Engineer: How does an antibody grip a surface where exposed aromatic rings lie among acidic and basic side chains? It has to cover the greasy parts without leaving buried charges unpaired.

The target is a lumazine-binding protein from Clonostachys: MTSNAKPIPTAEYDAVIAAAQHYFDSLKKADRGLLEDAFHEDATMTGWFLNGTLSKGSYRDLYGYYKAYGPAVDIKARADVIGMTPTTAVVRAEMEGTPDNPYVDFLTLIKVDGKWKIISKVFHAYEKQ

The starting Fv, numbered sequentially along each chain, is: VH: QVQLQQSGPGLVKPSGTLSLTCAVSGAPSSPLDFWSWVRQSPGRGLEWIGGILYSGFTKYSPSLKSRVTMSVDQPKNQFSLHLTSVTAADTAVYYCARLDAKGEYWGQGTLVTVSS VL: DIQLTQSPSSLSVSVGDRVTITCRASQAINKHLAWYQQKPGKAPKLLLYAASSLESGVPSRFSGSGSGTDFTLTISSLQPEDFATYYCQHDYYDIFFGGGTKVEIK

Modelled complex:
Amino acid sequence: MTSNAKPIPTAEYDAVIAAAQHYFDSLKKADRGLLEDAFHEDATMTGWFLNGTLSKGSYRDLYGYYKAYGPAVDIKARADVIGMTPTTAVVRAEMEGTPDNPYVDFLTLIKVDGKWKIISKVFHAYEKQ
Amino acid sequence: QVQLQQSGPGLVKPSGTLSLTCAVSGAPSSPLDFWSWVRQSPGRGLEWIGGILYSGFTKYSPSLKSRVTMSVDQPKNQFSLHLTSVTAADTAVYYCARLDAKGEYWGQGTLVTVSS
Amino acid sequence: DIQLTQSPSSLSVSVGDRVTITCRASQAINKHLAWYQQKPGKAPKLLLYAASSLESGVPSRFSGSGSGTDFTLTISSLQPEDFATYYCQHDYYDIFFGGGTKVEIK
């Protein structure tokens, strides 16, 4: 018999959003510790910069971004959960007011030891308005 | 493993231009790698001069900004420092470095003496 | 720009001593503070980042604390190889080094 139980409680959606919020806070403060809290140690970052170069590799490439641009003090960010299972999530992260240009990230998260961690970031860079 | 090899003259005349190059080997550079120049003199300690992303974005120390330029030569995987209008106060050991948490790498240093 | 002031400028100490070095930022820098060790004729070596995180391969006798403007490097029991000059460094907007603290044998 198929259960009619709600498969994902609202608290799990809140936890996924909180993990994304650590990432936004890390950008706002240029804070390596908050970044490491949000990302799984094996997490990757991939996307096209405006100059046509492809970034790929470890999420730790953001440390160079923080050194170059500093804190994104005027960041405006929004996270929307667009997919959820008990152990996986997809978040669309919208970011404006970043020092170089706006971004949209698709974040894939995995639940490890009771904590939601970003395992993959794929991003698109937009021109400034 | 990443290695940084510095080159450039060790003697520069007053009012001239100090020019140094750092060649990066052992791995391809990422667009977000941030490459720096740091100098050190006996009376002044360590001083960050500026940095450049492999993509070409530059950031300079406010105290040196008017005299400093940096550039990257992507095909050669090299980045360069130019400091104009030098005086005896610019005599120092100059280091190139990658100062990020993916691993810090330093060149061996180049003593540049400003003397006539 | 955000300046760093280290104190003391030098220390005369003995092997086994507890060593404390301070670094003060002119404005709040959260935990954007690193500590470097430098021996004569060598490039600086990173010891700690993010105020208190120990770099791989660095002995546990080194520790760091602080947030905001006031930061401390502690060597719990000084070893012969620890005689060196120590620098704090922030990377909050700019990159700036403190003036250094020379730790030398008494």

Analyst: Every structure and binding outcome here is computed, not measured. Antibody residues carry VH or VL; all others are the target's.

Engineer: What do VH S55G and D100L do?

Analyst: Predicted binding is far weaker, so the start remains the incumbent. VH Gly55 gains a backbone hydrogen bond to Asn51. VH Asp100 grazes Tyr63, Gly64 and Lys67, whereas leucine grazes only Tyr63. These small changes hardly explain the loss.

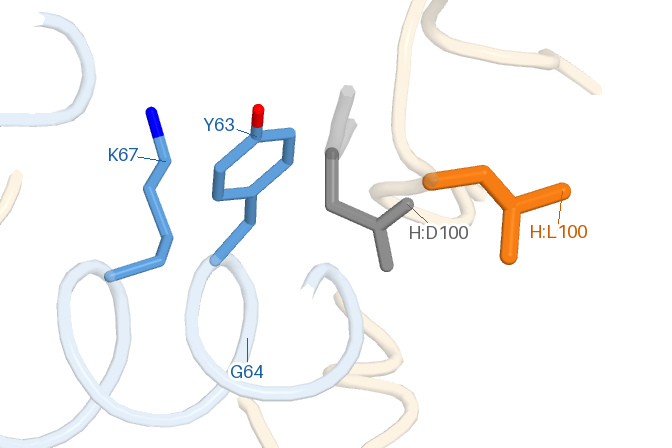
VH D100L near Tyr63, Gly64 and Lys67, with the old side chain gray, the new orange and the target blue. Each close-up shows one of several predicted models, with close polar atoms joined by dashes; the text counts only contacts that most of the models share.

Engineer: And VH F34Y with F57Y?

Analyst: This mutant outperforms in silico and becomes the incumbent. The rings keep their partners: Lys67 and Ala68 for VH Tyr34, Ala68 and Tyr69 for VH Tyr57. Neither hydroxyl adds a hydrogen bond to the target. The gain may be indirect, since CDR-H3 contacts rearrange, with VH Leu99 trading a backbone hydrogen bond to Lys67 for packing against Tyr63.

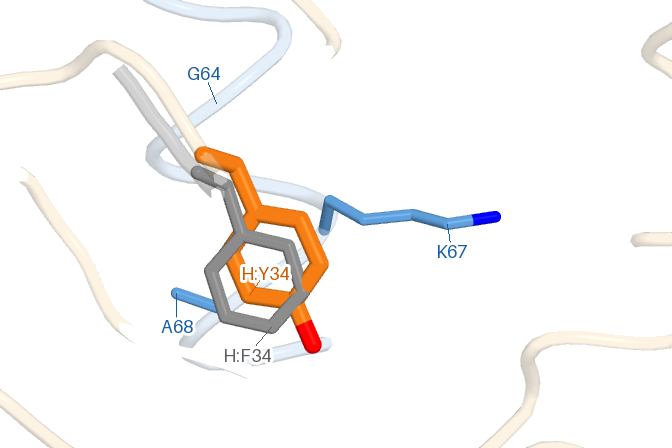
VH F34Y beside Gly64, Lys67 and Ala68.

Engineer: What about VH S30H and K102H?

Analyst: They are expected to enhance affinity, and both stay. VH Ser30 only brushes Asp61, while histidine rests against it and hydrogen-bonds to it and Ser55. That is the likelier cause, as VH position 102 makes no lasting contact either way.

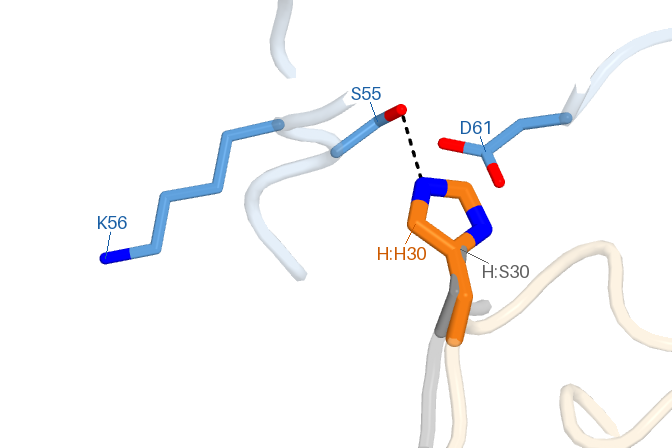
VH S30H with Ser55, Lys56 and Asp61.

Engineer: VH Y34S with A101Q?

Analyst: The pair is predicted to destabilize the complex severely. In the incumbent, VH Tyr34 covers Lys67 and Ala68, and VH Ala101 fits against Arg60 and Asp61. Losing the ring or crowding the alanine's site could be responsible, but the mutant cannot be placed reliably.

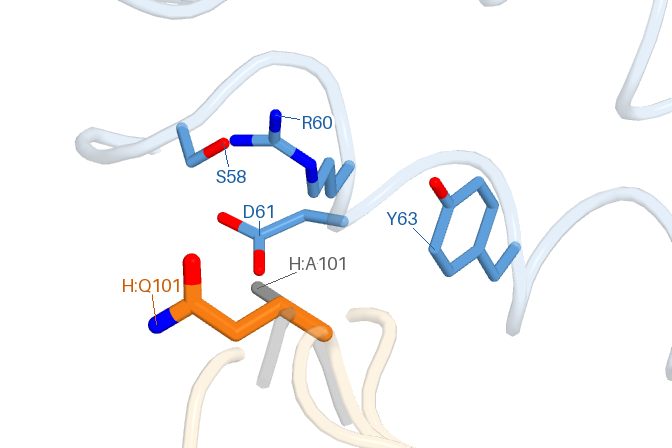
VH A101Q near Arg60, Asp61 and Tyr63.

Engineer: Suppose two hydroxyls go, through VH Y57F and VL Y49F?

Analyst: Predicted binding is about the same, so the incumbent stays. Both rings keep their packing, though VL position 49 loses its hydrogen bond to Glu36. The hydroxyls appear dispensable.

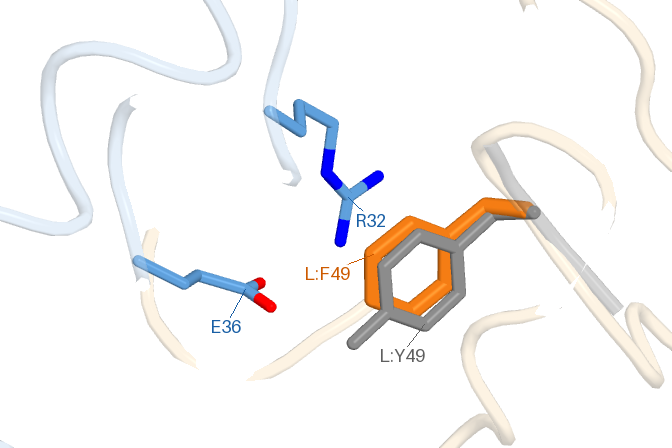
VL Y49F beside Arg32 and Glu36.

Engineer: How about VH Y34F with L99V?

Analyst: Expected affinity hardly moves, and neither is kept. VH Phe34 retains Lys67 and Ala68 and adds Gly64, while the shorter VH Val99 keeps Tyr63 but loses Lys67. Both sites seem to accept a similar hydrophobic group.

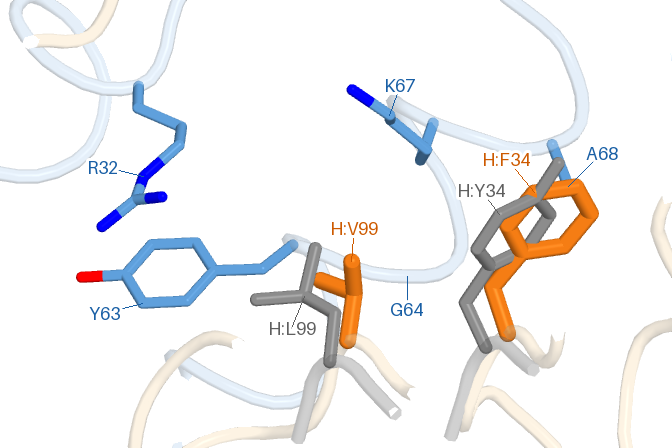
VH Y34F and L99V around Tyr63, Gly64, Lys67 and Ala68.

Engineer: And VH L99F with VL D91R?

Analyst: This mutant badly underperforms in silico, with no dependable binding geometry. VL Asp91 forms a salt bridge with Lys67, which arginine would probably repel. Phenylalanine may also be too bulky where VH Leu99 meets Tyr63 and Lys67.

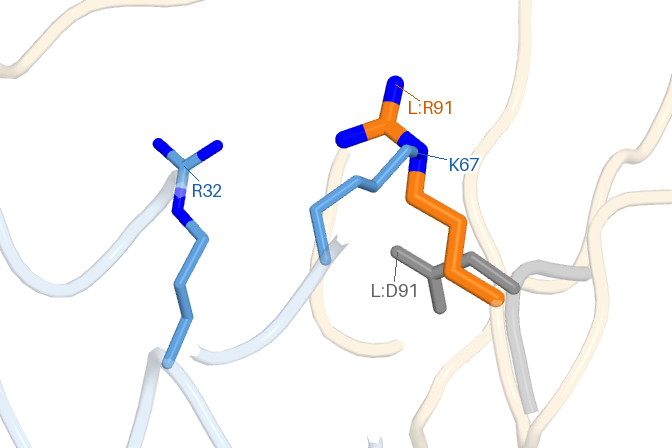
VL D91R overlaid on the incumbent's pose, near Arg32 and Lys67.

Engineer: What follows from VH L32K and L53Y?

Analyst: They are expected to reduce affinity sharply. VH Leu32 nestles against Phe49, Asp61 and Tyr65, and VH Leu53 against Ala68 and Tyr69. Burying a charge among rings may be costly, and tyrosine may not fit, but the mutant's placement is too uncertain to tell.

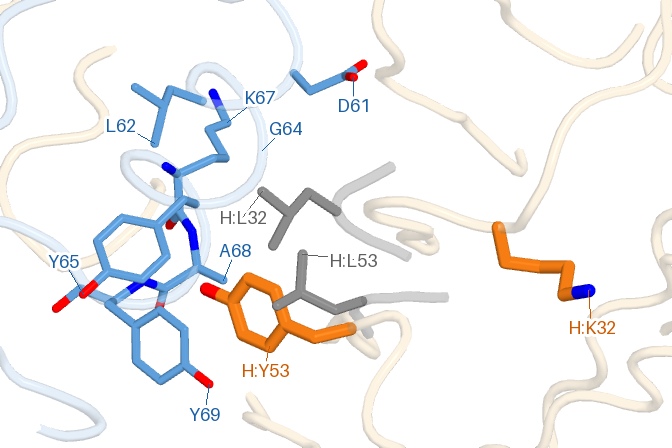
VH L32K and L53Y overlaid on the incumbent's pose, near Asp61, Tyr65, Ala68 and Tyr69.

Engineer: VH Y34V with S55H?

Analyst: Predicted binding is much weaker, and no convincing arrangement emerges. Valine removes the ring over Lys67 and Ala68, while histidine replaces a serine that just reaches Asn51. Both mutants without an aromatic at VH position 34 fare poorly, suggesting that the ring matters, though each carries a second mutation.

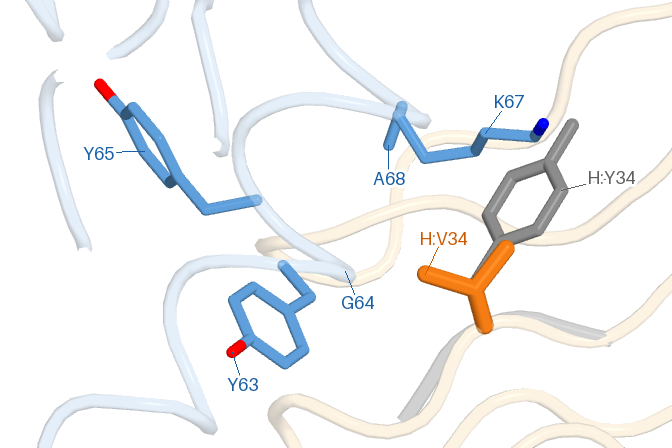
VH Y34V overlaid on the incumbent's pose, near Gly64, Lys67 and Ala68.

Engineer: What of VH H30D and L32N?

Analyst: They are predicted to destabilize the complex greatly, leaving its geometry unresolved. Aspartate would put a negative charge where VH His30 bonds to Asp61, and asparagine a polar amide where VH Leu32 meets Phe49 and Tyr65. Either could hurt.

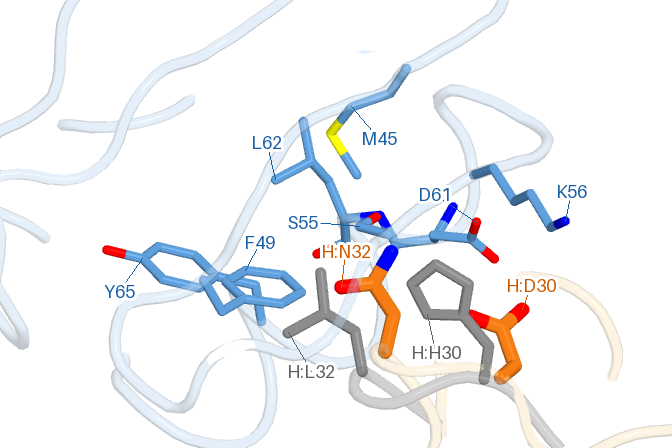
VH H30D and L32N overlaid on the incumbent's pose, near Phe49, Ser55, Asp61 and Tyr65.

Engineer: How do VL H32N and S53R fare?

Analyst: Predicted binding is stronger, making this the incumbent. VL Ser53 has no stable contact, but arginine forms salt bridges with Glu36 and Asp37 and hydrogen-bonds to the Gly33 backbone. VL Asn32 bonds to the backbones of Lys29 and Ala30, where histidine bonds only to the first. VL Ile95 also gains contact with Lys67. Both mutations plausibly contribute.

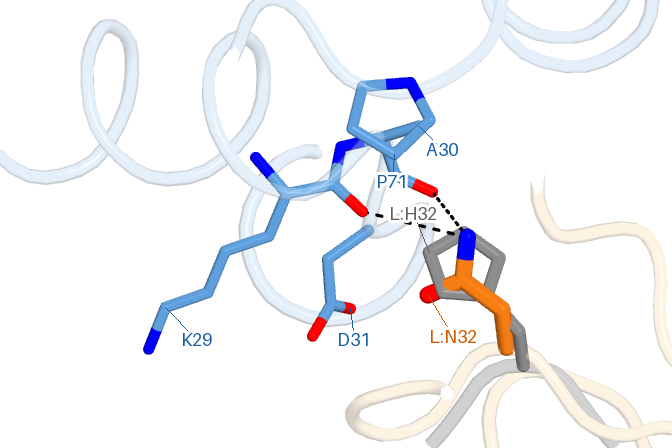
VL H32N beside Lys29, Ala30 and Asp31.

Engineer: What if VH H30S and Y34F restore two starting residues?

Analyst: Expected affinity is essentially unchanged, and the incumbent stands. The hydrogen bonds from VH His30 disappear, but VH Phe34 adds Gly64, and VH Lys59 and VL Gln89 gain hydrogen bonds to Lys67. Either these compensate, or the histidine matters less than its contacts suggest.

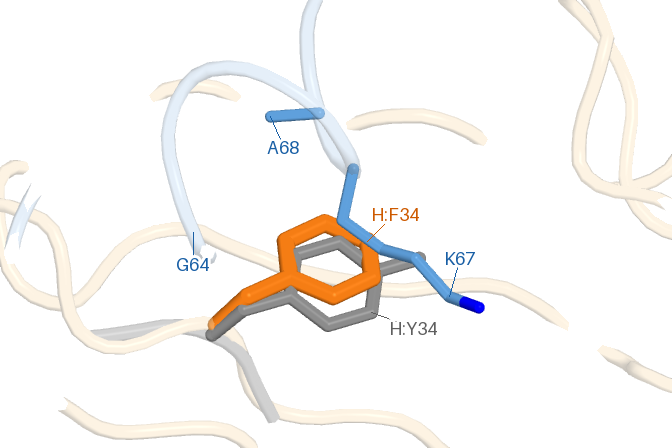
VH Y34F with Gly64, Lys67 and Ala68.

Engineer: And VH L53N with VL Y93M?

Analyst: The mutant underperforms by a wide margin in silico. VH Leu53 spans Gly64, Ala68 and Tyr69, whereas asparagine retains only Ala68. VL Met93 loses the tyrosine's contact with Pro71. The antibody shifts, and VH Leu99 leaves Tyr63 and Lys67, so lost hydrophobic packing is a plausible cause.

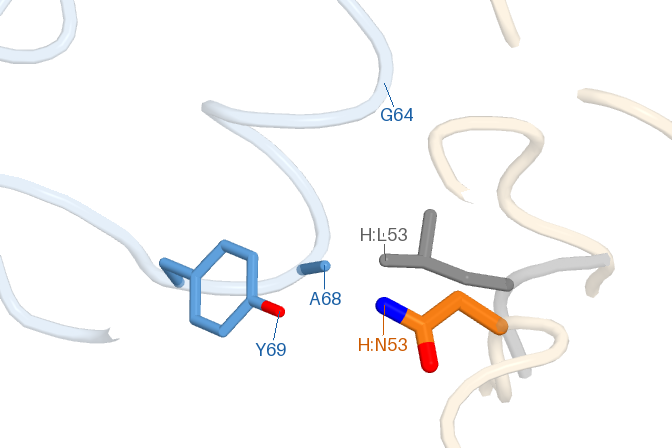
VH L53N against Gly64, Ala68 and Tyr69.

Engineer: VH D100L with VL I95E?

Analyst: These are expected to reduce affinity. VL Glu95 swaps packing against Lys67 for a salt bridge, while VH position 100 still only skims Tyr63. The bridge may not repay the cost of stripping water from glutamate. Alternatively, VH Asp100 may support its loop, since both mutants replacing it lose ground.

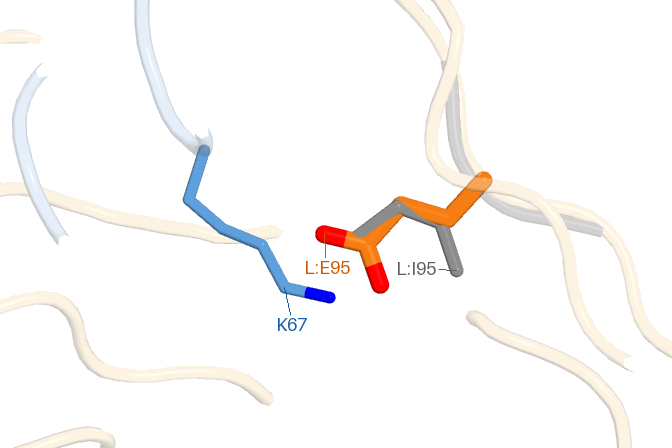
VL I95E beside Lys67.

Engineer: What do VH P31R and K59R bring?

Analyst: The mutant roughly ties in silico and is not adopted. VH Arg31 keeps Phe49 and exchanges Thr53 for Asn51. The hydrogen bond from VH position 59 moves from the backbone of Ala68 to that of Tyr69. Elsewhere, VL Tyr93 gains a bond to the Pro71 backbone and VL Arg53 loses its Glu36 bridge, so the trades may cancel.

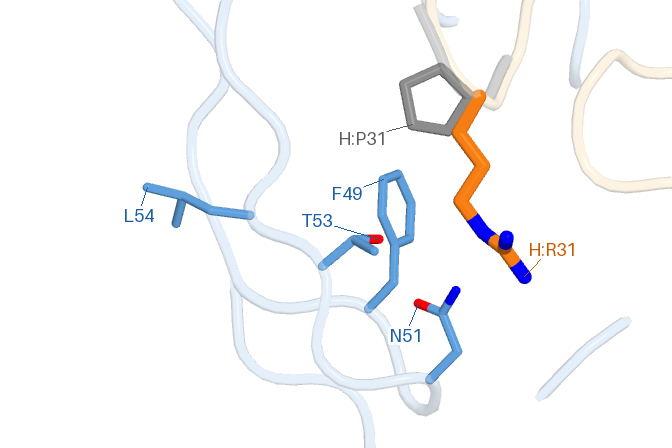
VH P31R near Phe49, Asn51 and Thr53.

Engineer: How about VH W35Y and VL Y93G?

Analyst: They are predicted to stabilize the complex, and both carry forward. The contacts do not explain why: neither residue at VH position 35 steadily engages the target, and VL Gly93 gives up most of the contact with Pro71.

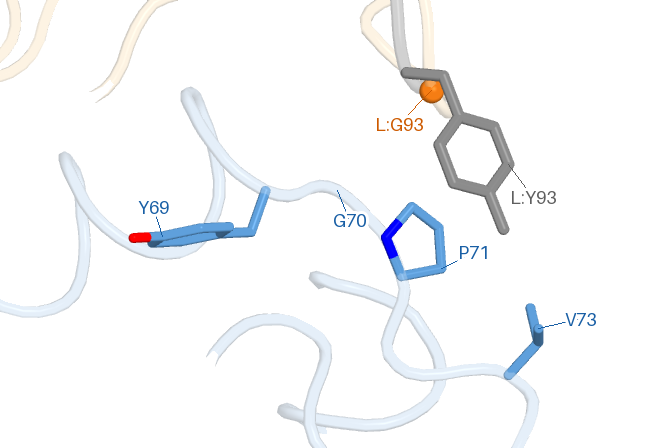
VL Y93G near Tyr69, Gly70 and Pro71.

Engineer: And VH H30S with VL N32H?

Analyst: Predicted binding is weaker. VH Ser30 loses the hydrogen bonds to Ser55 and Asp61, VL His32 loses the one to Ala30, and VL Ile95 parts from Lys67. Because VH H30S is tolerated alongside VH Y34F, suspicion falls on VL N32H or the combination.

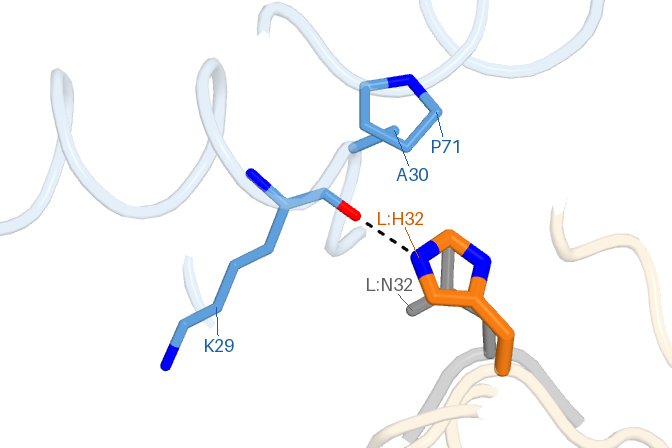
VL N32H with Lys29, Ala30 and Pro71.

Engineer: Which design comes out best overall?

Analyst: The incumbent, carrying VH S30H, F34Y, W35Y, F57Y and K102H with VL H32N, S53R and Y93G. Its predicted binding is far stronger than the start's, and its interface is modelled with confidence.

Its sequence is: VH: QVQLQQSGPGLVKPSGTLSLTCAVSGAPSHPLDYYSWVRQSPGRGLEWIGGILYSGYTKYSPSLKSRVTMSVDQPKNQFSLHLTSVTAADTAVYYCARLDAHGEYWGQGTLVTVSS VL: DIQLTQSPSSLSVSVGDRVTITCRASQAINKNLAWYQQKPGKAPKLLLYAASRLESGVPSRFSGSGSGTDFTLTISSLQPEDFATYYCQHDYGDIFFGGGTKVEIK

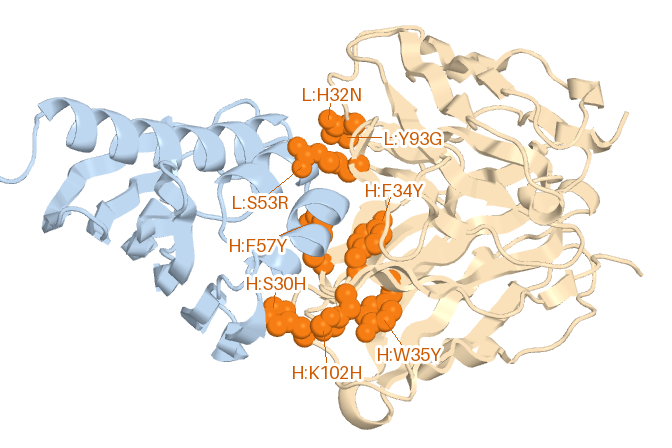
The final complex, with the target pale blue, the antibody pale orange and side chains that differ from the start as orange spheres.

Engineer: So what does this target want from a binder?

Analyst: The predictions favor hydrophobic cover over the helix from Tyr63 to Tyr69 and neighboring Phe49. That means leucines at VH 32 and 53, aromatic rings at VH 34 and 57 with hydroxyls optional, and an aliphatic residue at VH 99.

Around that core they favor matched polar partners: VL Asp91 for Lys67, VL Arg53 for Glu36 and Asp37, and VL Asn32 for the backbone at Lys29 and Ala30. VH His30 suits Ser55 and Asp61, though its benefit is less certain.

With mutations made in pairs, individual blame is an inference. Still, the predictions argue against removing the ring at VH 34, replacing VH Asp100 with leucine, putting polar groups in place of VH Leu32, VH Leu53 or VL Ile95, and adding like charges opposite Asp61 or Lys67.